# Design review: an antibody Fv against a stress responsive A/B barrel domain protein

The target was a stress responsive A/B barrel domain protein from Actinomycetes.

Target sequence: MNESQFMHVVAFTLKPGVSREDPRAQAAATITSGHPAAIPEIATWYCGWDITHRPDSADFLLVSTFDTAADCETFQSHPEHQRGKEAWRQIATWMVADILPCGGEHS

Starting Fv, numbered sequentially along each chain: VH: QVQLVQSGAEVKKPGASVKVSCKAFGYSFTKRELHWVRQAPGQGLEWVGWINPLLGIANYAQKFQGRVTMTRDTSISTAYMELSRLRSDDTAVYYCARDLRAFSGLDIWGQGTMVTVSS VL: DIQMTQSPSSVSASVGDRVTIACRASESTNLPANWYQQRPGKAPQLLIYANSKLHSGVPSRFSGSGSGTDFTLTINSLQPEDFATYYCQQASPNSVTFGGGTKLEIK

However plausible they seem, the structures and binding effects described here were computed, not measured.

## 1. VH I57V

The first candidate carried VH I57V in CDR-H2, and the modelled interaction became stronger. Valine, a carbon shorter than isoleucine, still rested against target Tyr46. Elsewhere, VH Lys31 gained a hydrogen bond to the backbone of target Glu3, and the backbones of VH Ala102 and target Ile42 became hydrogen bonded. The smaller side chain may have let the loops settle differently. This candidate became the parent sequence.

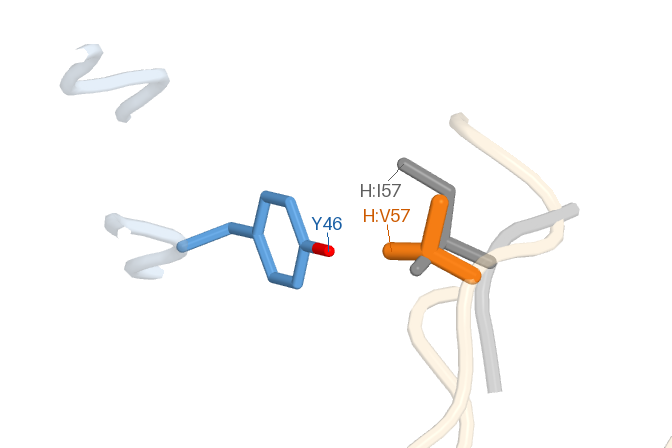
VH I57V beside target Tyr46, with the old side chain in gray, the new one in orange and the target in blue. Each close-up shows one of several predicted models, with close polar atoms joined by dashes; only those that persist from model to model count as bonds in the text.

## 2. VH S28T, E33F and R101K

Combining VH S28T, E33F and R101K made the modelled interaction much weaker. In the parent sequence, VH Ser28 touched target Glu105, while VH Glu33 lay against target Thr44 and hydrogen bonded to the Trp45 backbone. In CDR-H3, Arg101 bonded to the backbone of target Pro40 and Glu41 and formed a salt bridge with Asp67. The candidate could not be placed reliably on the target, and no single mutation could be blamed. It was dropped.

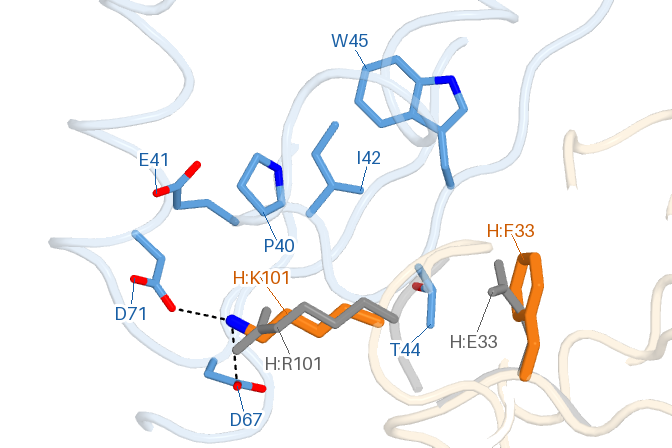
VH R101K and E33F with target Pro40, Glu41, Thr44, Trp45 and Asp67.

## 3. VL P93Q

VL P93Q, in CDR-L3, strengthened the modelled interaction. Proline had only grazed target Ser33 and Trp45, whereas glutamine lay against Tyr46 and hydrogen bonded to the backbone of Cys47. Its longer reach and amide group probably suited this strand, since proline has no hydrogen bond donor. Although the backbone bond between VH Ala102 and target Ile42 was lost, the mutation joined VH I57V in the parent sequence.

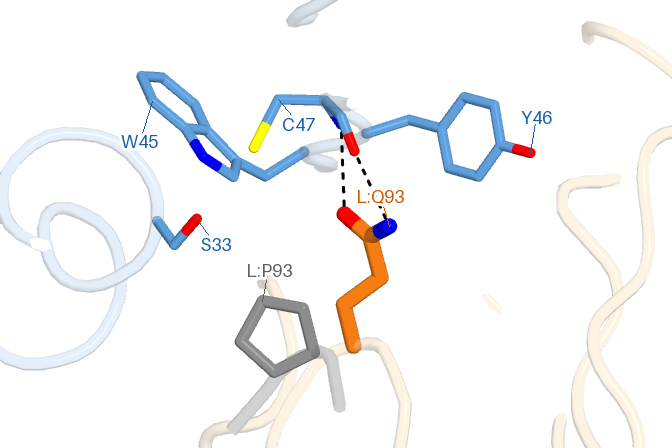
VL P93Q with target Ser33, Trp45, Tyr46 and Cys47.

## 4. VH R101Y

With VH R101Y, the modelled interaction weakened sharply. In the updated parent sequence, this CDR-H3 arginine leaned on target Pro40 and hydrogen bonded to its backbone. The tyrosine candidate gave no dependable binding geometry. A rigid aromatic ring was probably a poor substitute for a flexible, charged side chain beside the target's loop backbone and acidic residues. Arginine stayed.

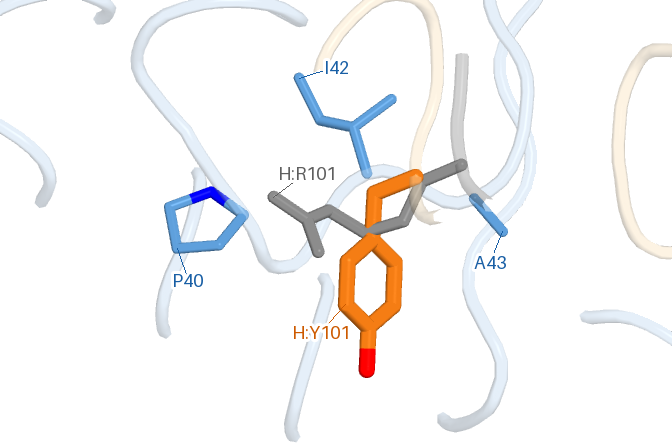
VH R101Y with target Pro40, Ile42 and Ala43.

## 5. VH R32K, R101V and A102T

VH R32K, R101V and A102T together left the modelled interaction far weaker, and they were discarded. They replaced the residues behind the CDR-H1 Arg32 salt bridge to target Asp67 and the VH Arg101 contact with target Pro40. They also enlarged VH Ala102, which had nestled against target Pro36 and Thr44 while bonding backbone to backbone with Ala43. Adjacent beta-branched residues may have hindered that close approach, but the complex was too uncertain to show it.

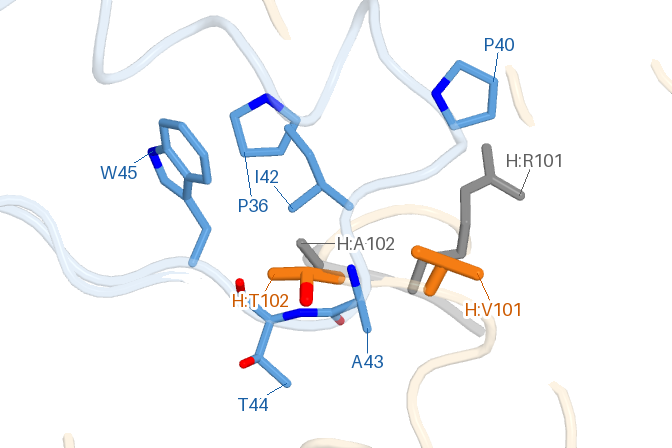
VH A102T and R101V laid onto the parent's pose, with target Pro36, Pro40, Ala43 and Thr44.

## 6. VH R101L, F103L and S104Y

The CDR-H3 mutations R101L, F103L and S104Y greatly weakened the modelled interaction. VH Phe103 and Ser104 had made only glancing contact with target Trp45 and Pro36, respectively, while VH Arg101 had supplied a hydrogen bond that a leucine side chain cannot make. Lost polarity or the added bulk of tyrosine could have contributed, though no trustworthy pose emerged to distinguish them. The parent sequence was retained.

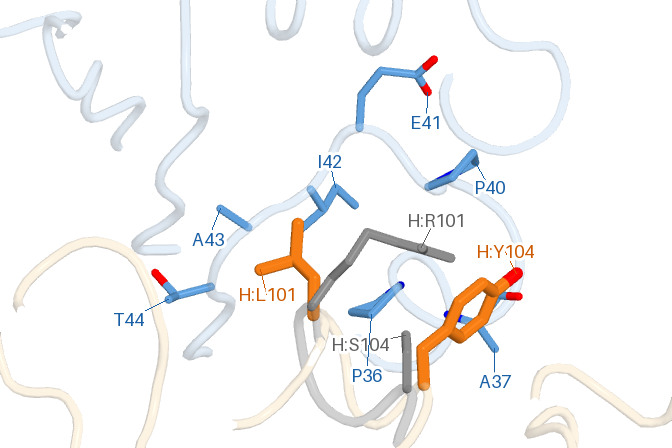
VH R101L and S104Y superimposed on the parent's pose, with target Pro36, Ala37, Pro40 and Glu41.

## 7. VH R32H, L54N and A102I

For VH R32H, L54N and A102I, the modelled interaction was much weaker. Histidine, shorter and mostly neutral, was unlikely to preserve the salt bridge to target Asp67. Asparagine put a polar group where VH Leu54 had met target Gln5, Met7 and Pro101, and isoleucine added bulk where VH Ala102 had approached the target backbone. Each was a plausible cost, but the candidate's placement was unresolved and their effects could not be separated. None was kept.

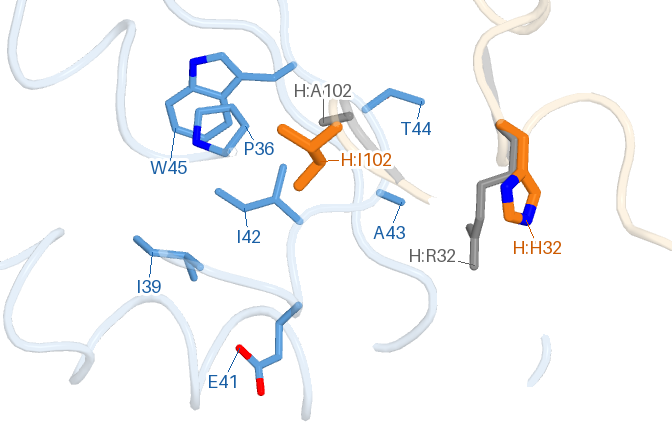
VH A102I and R32H laid onto the parent's pose, with target Pro36, Ile42, Ala43 and Thr44.

## 8. VH L55Y

VH L55Y, in CDR-H2, produced a far weaker modelled interaction. Leucine had rested on target Val63, and tyrosine kept that contact while also reaching Met7. VH Arg101 even gained a hydrogen bond to the target Ile42 backbone and contact with Ala43. These added contacts did not explain the loss, and leucine remained in the parent sequence.

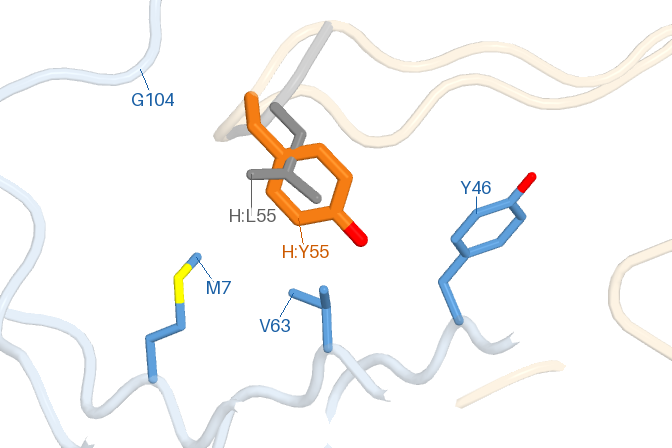
VH L55Y with target Met7, Tyr46, Val63 and Gly104.

## 9. VH T30S and E33T, VL Q93W

When VH T30S and E33T were combined with VL Q93W, the modelled interaction weakened greatly. VH Ser30 kept the backbone hydrogen bond to target Gln5 but lacked the one from threonine's side chain. VH Thr33 scarcely reached target Thr44 and made no bond to Trp45. VL Trp93 contacted target Ser33 and Cys47 and hydrogen bonded to Ser33, giving up the Tyr46 packing and Cys47 backbone bond. The new contacts apparently did not offset the combined losses, and the candidate was set aside.

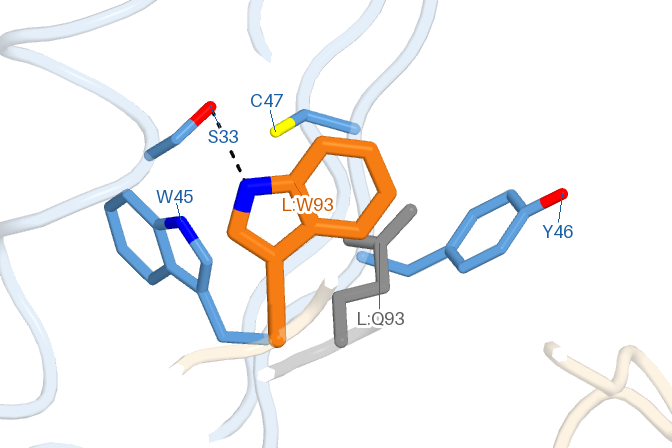
VL Q93W with target Ser33, Trp45, Tyr46 and Cys47.

## 10. VH F103L

On its own, VH F103L made the modelled interaction weaker. Phenylalanine had brushed target Trp45, whereas leucine settled against Pro36 in a target helix. The aromatic ring may have helped shape CDR-H3, although the contacts offered no clear explanation. The loss was milder than in candidate 6, suggesting that the other mutations there had added to the cost. Phenylalanine was kept.

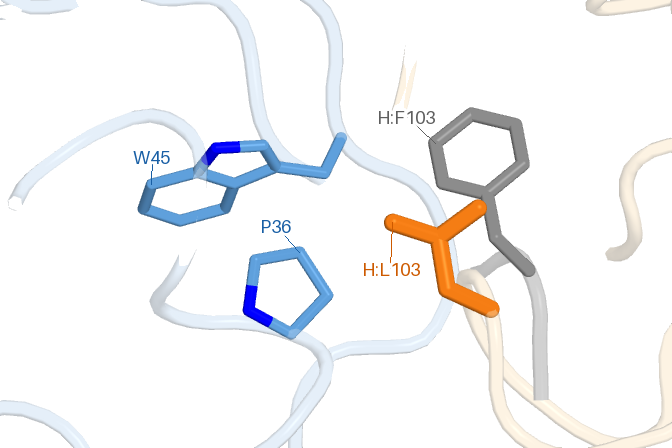
VH F103L with target Pro36 and Trp45.

## 11. VH R101Q

VH R101Q weakened the modelled interaction, though less than tyrosine had at this position. Glutamine hydrogen bonded to the backbone of target Ala43 instead of Pro40, and VH Ala102 regained its backbone bond to target Ile42. A flexible polar side chain thus seemed enough to preserve a defined pose, while the missing positive charge may have mattered near target Glu41 and Asp67. The mutation was not carried forward.

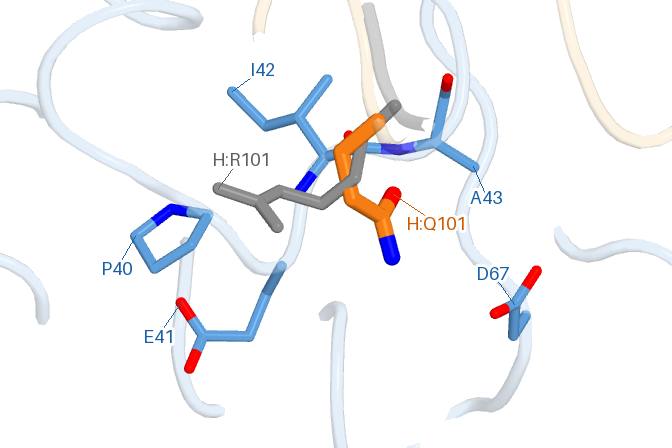
VH R101Q with target Pro40, Glu41, Ile42, Ala43 and Asp67.

## 12. VH E33N, L55I and R101K

With VH E33N, L55I and R101K, the modelled interaction grew stronger, and all three entered the parent sequence. VH Lys101 exchanged arginine's contacts at target Pro40 for packing against Ala43 and a salt bridge with Asp67. Next to it, VH Ala102 gained packing and a backbone hydrogen bond with target Ile42. VH Asn33 still touched target Thr44 but lacked the Trp45 bond, and VH Ile55 only skimmed target Met7 and Val63.

The closer fit of CDR-H3 plausibly outweighed these losses, but no mutation was isolated. R101K had also appeared in candidate 2, so the accompanying mutations or the changed parent sequence evidently mattered.

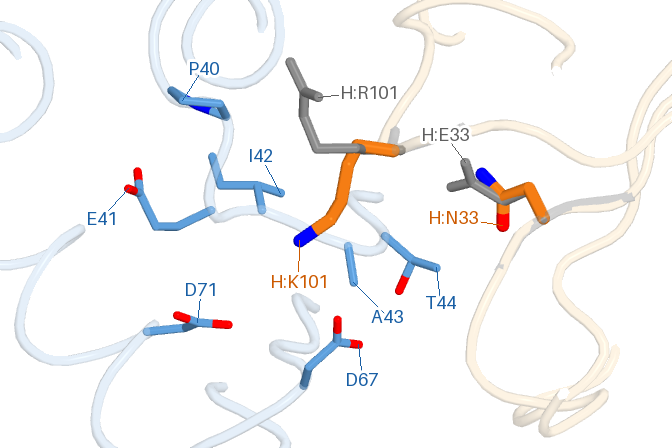
VH R101K and E33N with target Pro40, Ile42, Ala43, Thr44 and Asp67.

## 13. VH L54H

VH L54H led to a much weaker modelled interaction. Histidine touched target Met7 and Pro101 just as leucine had, and the VH Lys31 backbone gained a hydrogen bond to target Gln5, so lost contacts were not the explanation. A polar ring may have been costly to bury against these nonpolar side chains, a reading consistent with asparagine in candidate 7. Leucine was retained.

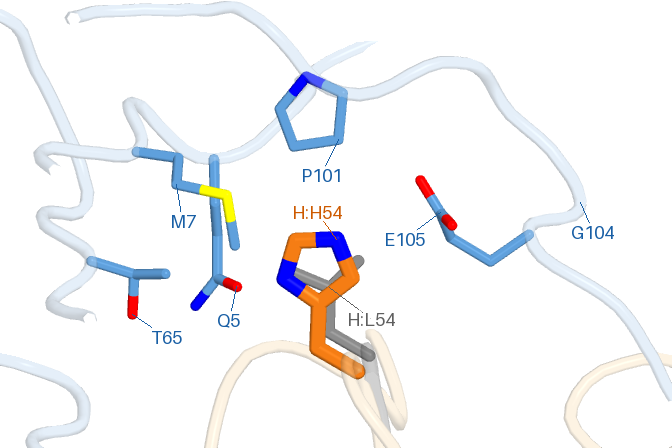
VH L54H with target Gln5, Met7, Thr65 and Pro101.

## 14. VH K101I

After VH K101I, the modelled interaction was far weaker. Isoleucine could not replace lysine's salt bridge to target Asp67, and no reliable bound arrangement was found. Together with the tyrosine, valine and leucine candidates, this suggested that hydrophobic side chains suited the position poorly. The parent sequence kept lysine.

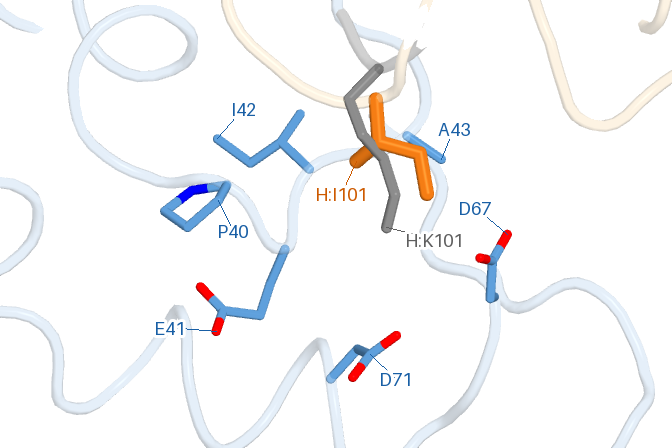
VH K101I overlaid on the parent's pose, with target Glu41, Ala43, Asp67 and Asp71.

## 15. VH V57I, VL P32K and Q93I

VH V57I with VL P32K and Q93I gave a weaker modelled interaction, and the set was not adopted. The restored VH Ile57 still met target Tyr46, and VL Lys32 in CDR-L1, like proline, hardly reached target Ala37. VL Ile93 lay against target Ser33 and Trp45, losing glutamine's contacts with Tyr46 and Cys47, while VH Phe103 lost its packing against target Trp45. Candidates 1 and 3 suggested that giving up either VH Val57 or VL Gln93 could have contributed.

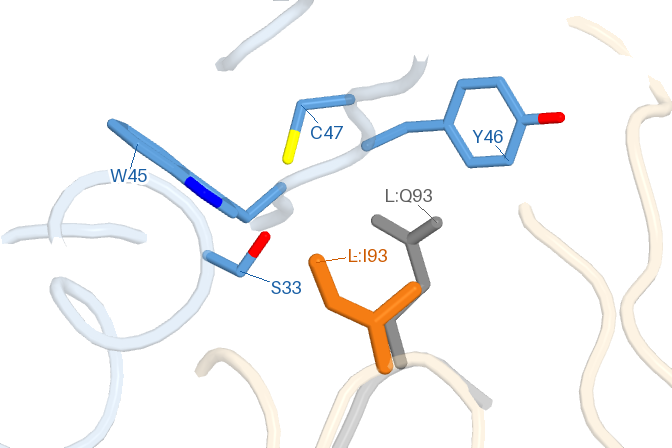
VL Q93I with target Ser33, Trp45, Tyr46 and Cys47.

## 16. VH A102K

VH A102K severely weakened the modelled interaction. Alanine had fitted among target Pro36, Ile42 and Thr44, with its backbone hydrogen bonded to those of Ile42 and Ala43. The lysine candidate had no well-defined pose, probably because a long, charged side chain could not fit where the main chains came so close. The threonine and isoleucine candidates agreed with a size limit, although both carried other mutations. Alanine stayed.

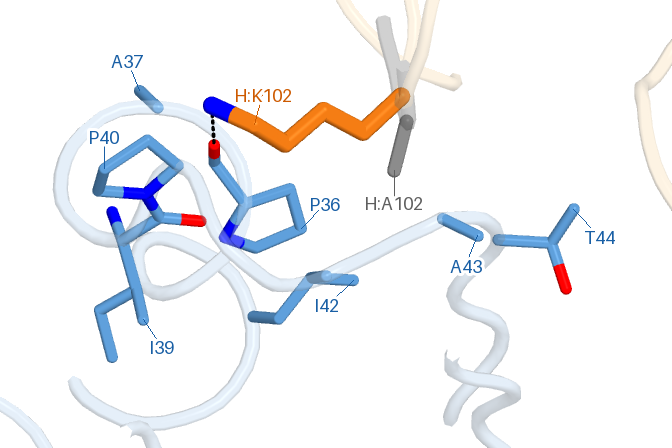
VH A102K with target Pro36, Ile42, Ala43 and Thr44.

## The resulting design and the target's preferences

Candidate 12 was the best overall, carrying VH E33N, L55I, I57V and R101K with VL P93Q. Its modelled interaction was far stronger than that of the starting Fv, and its interface was predicted with confidence.

Final sequence: VH: QVQLVQSGAEVKKPGASVKVSCKAFGYSFTKRNLHWVRQAPGQGLEWVGWINPLIGVANYAQKFQGRVTMTRDTSISTAYMELSRLRSDDTAVYYCARDLKAFSGLDIWGQGTMVTVSS VL: DIQMTQSPSSVSASVGDRVTIACRASESTNLPANWYQQRPGKAPQLLIYANSKLHSGVPSRFSGSGSGTDFTLTINSLQPEDFATYYCQQASQNSVTFGGGTKLEIK

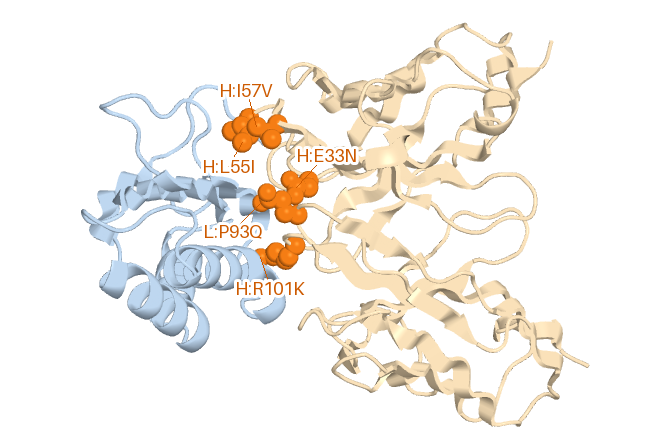
The whole final complex, with the target in pale blue, the binder in pale orange and side chains that differ from the start as orange spheres.

The predictions favored a CDR-H3 lying close along target Ile42 to Trp45. That meant a flexible, positive side chain at VH 101 within reach of target Asp67, a small alanine at VH 102 to allow backbone pairing, and phenylalanine at VH 103 beside target Pro36 and Trp45. Further along the strand, they favored VL Gln93 for its bond to the target Cys47 backbone, and valine over isoleucine at VH 57 against target Tyr46. Nonpolar leucine was preferred at VH 54, facing target Met7 and Pro101.

The best model also retained VH Thr30 at target Gln5, VH Arg32 at target Asp67 and VH Trp50 at target Tyr46, and placed VH Asn33 on target Thr44, although none of these positions was varied alone. The predictions argued against hydrophobic or uncharged residues at VH 101, added bulk at VH 102, polar residues at VH 54 and tyrosine at VH 55.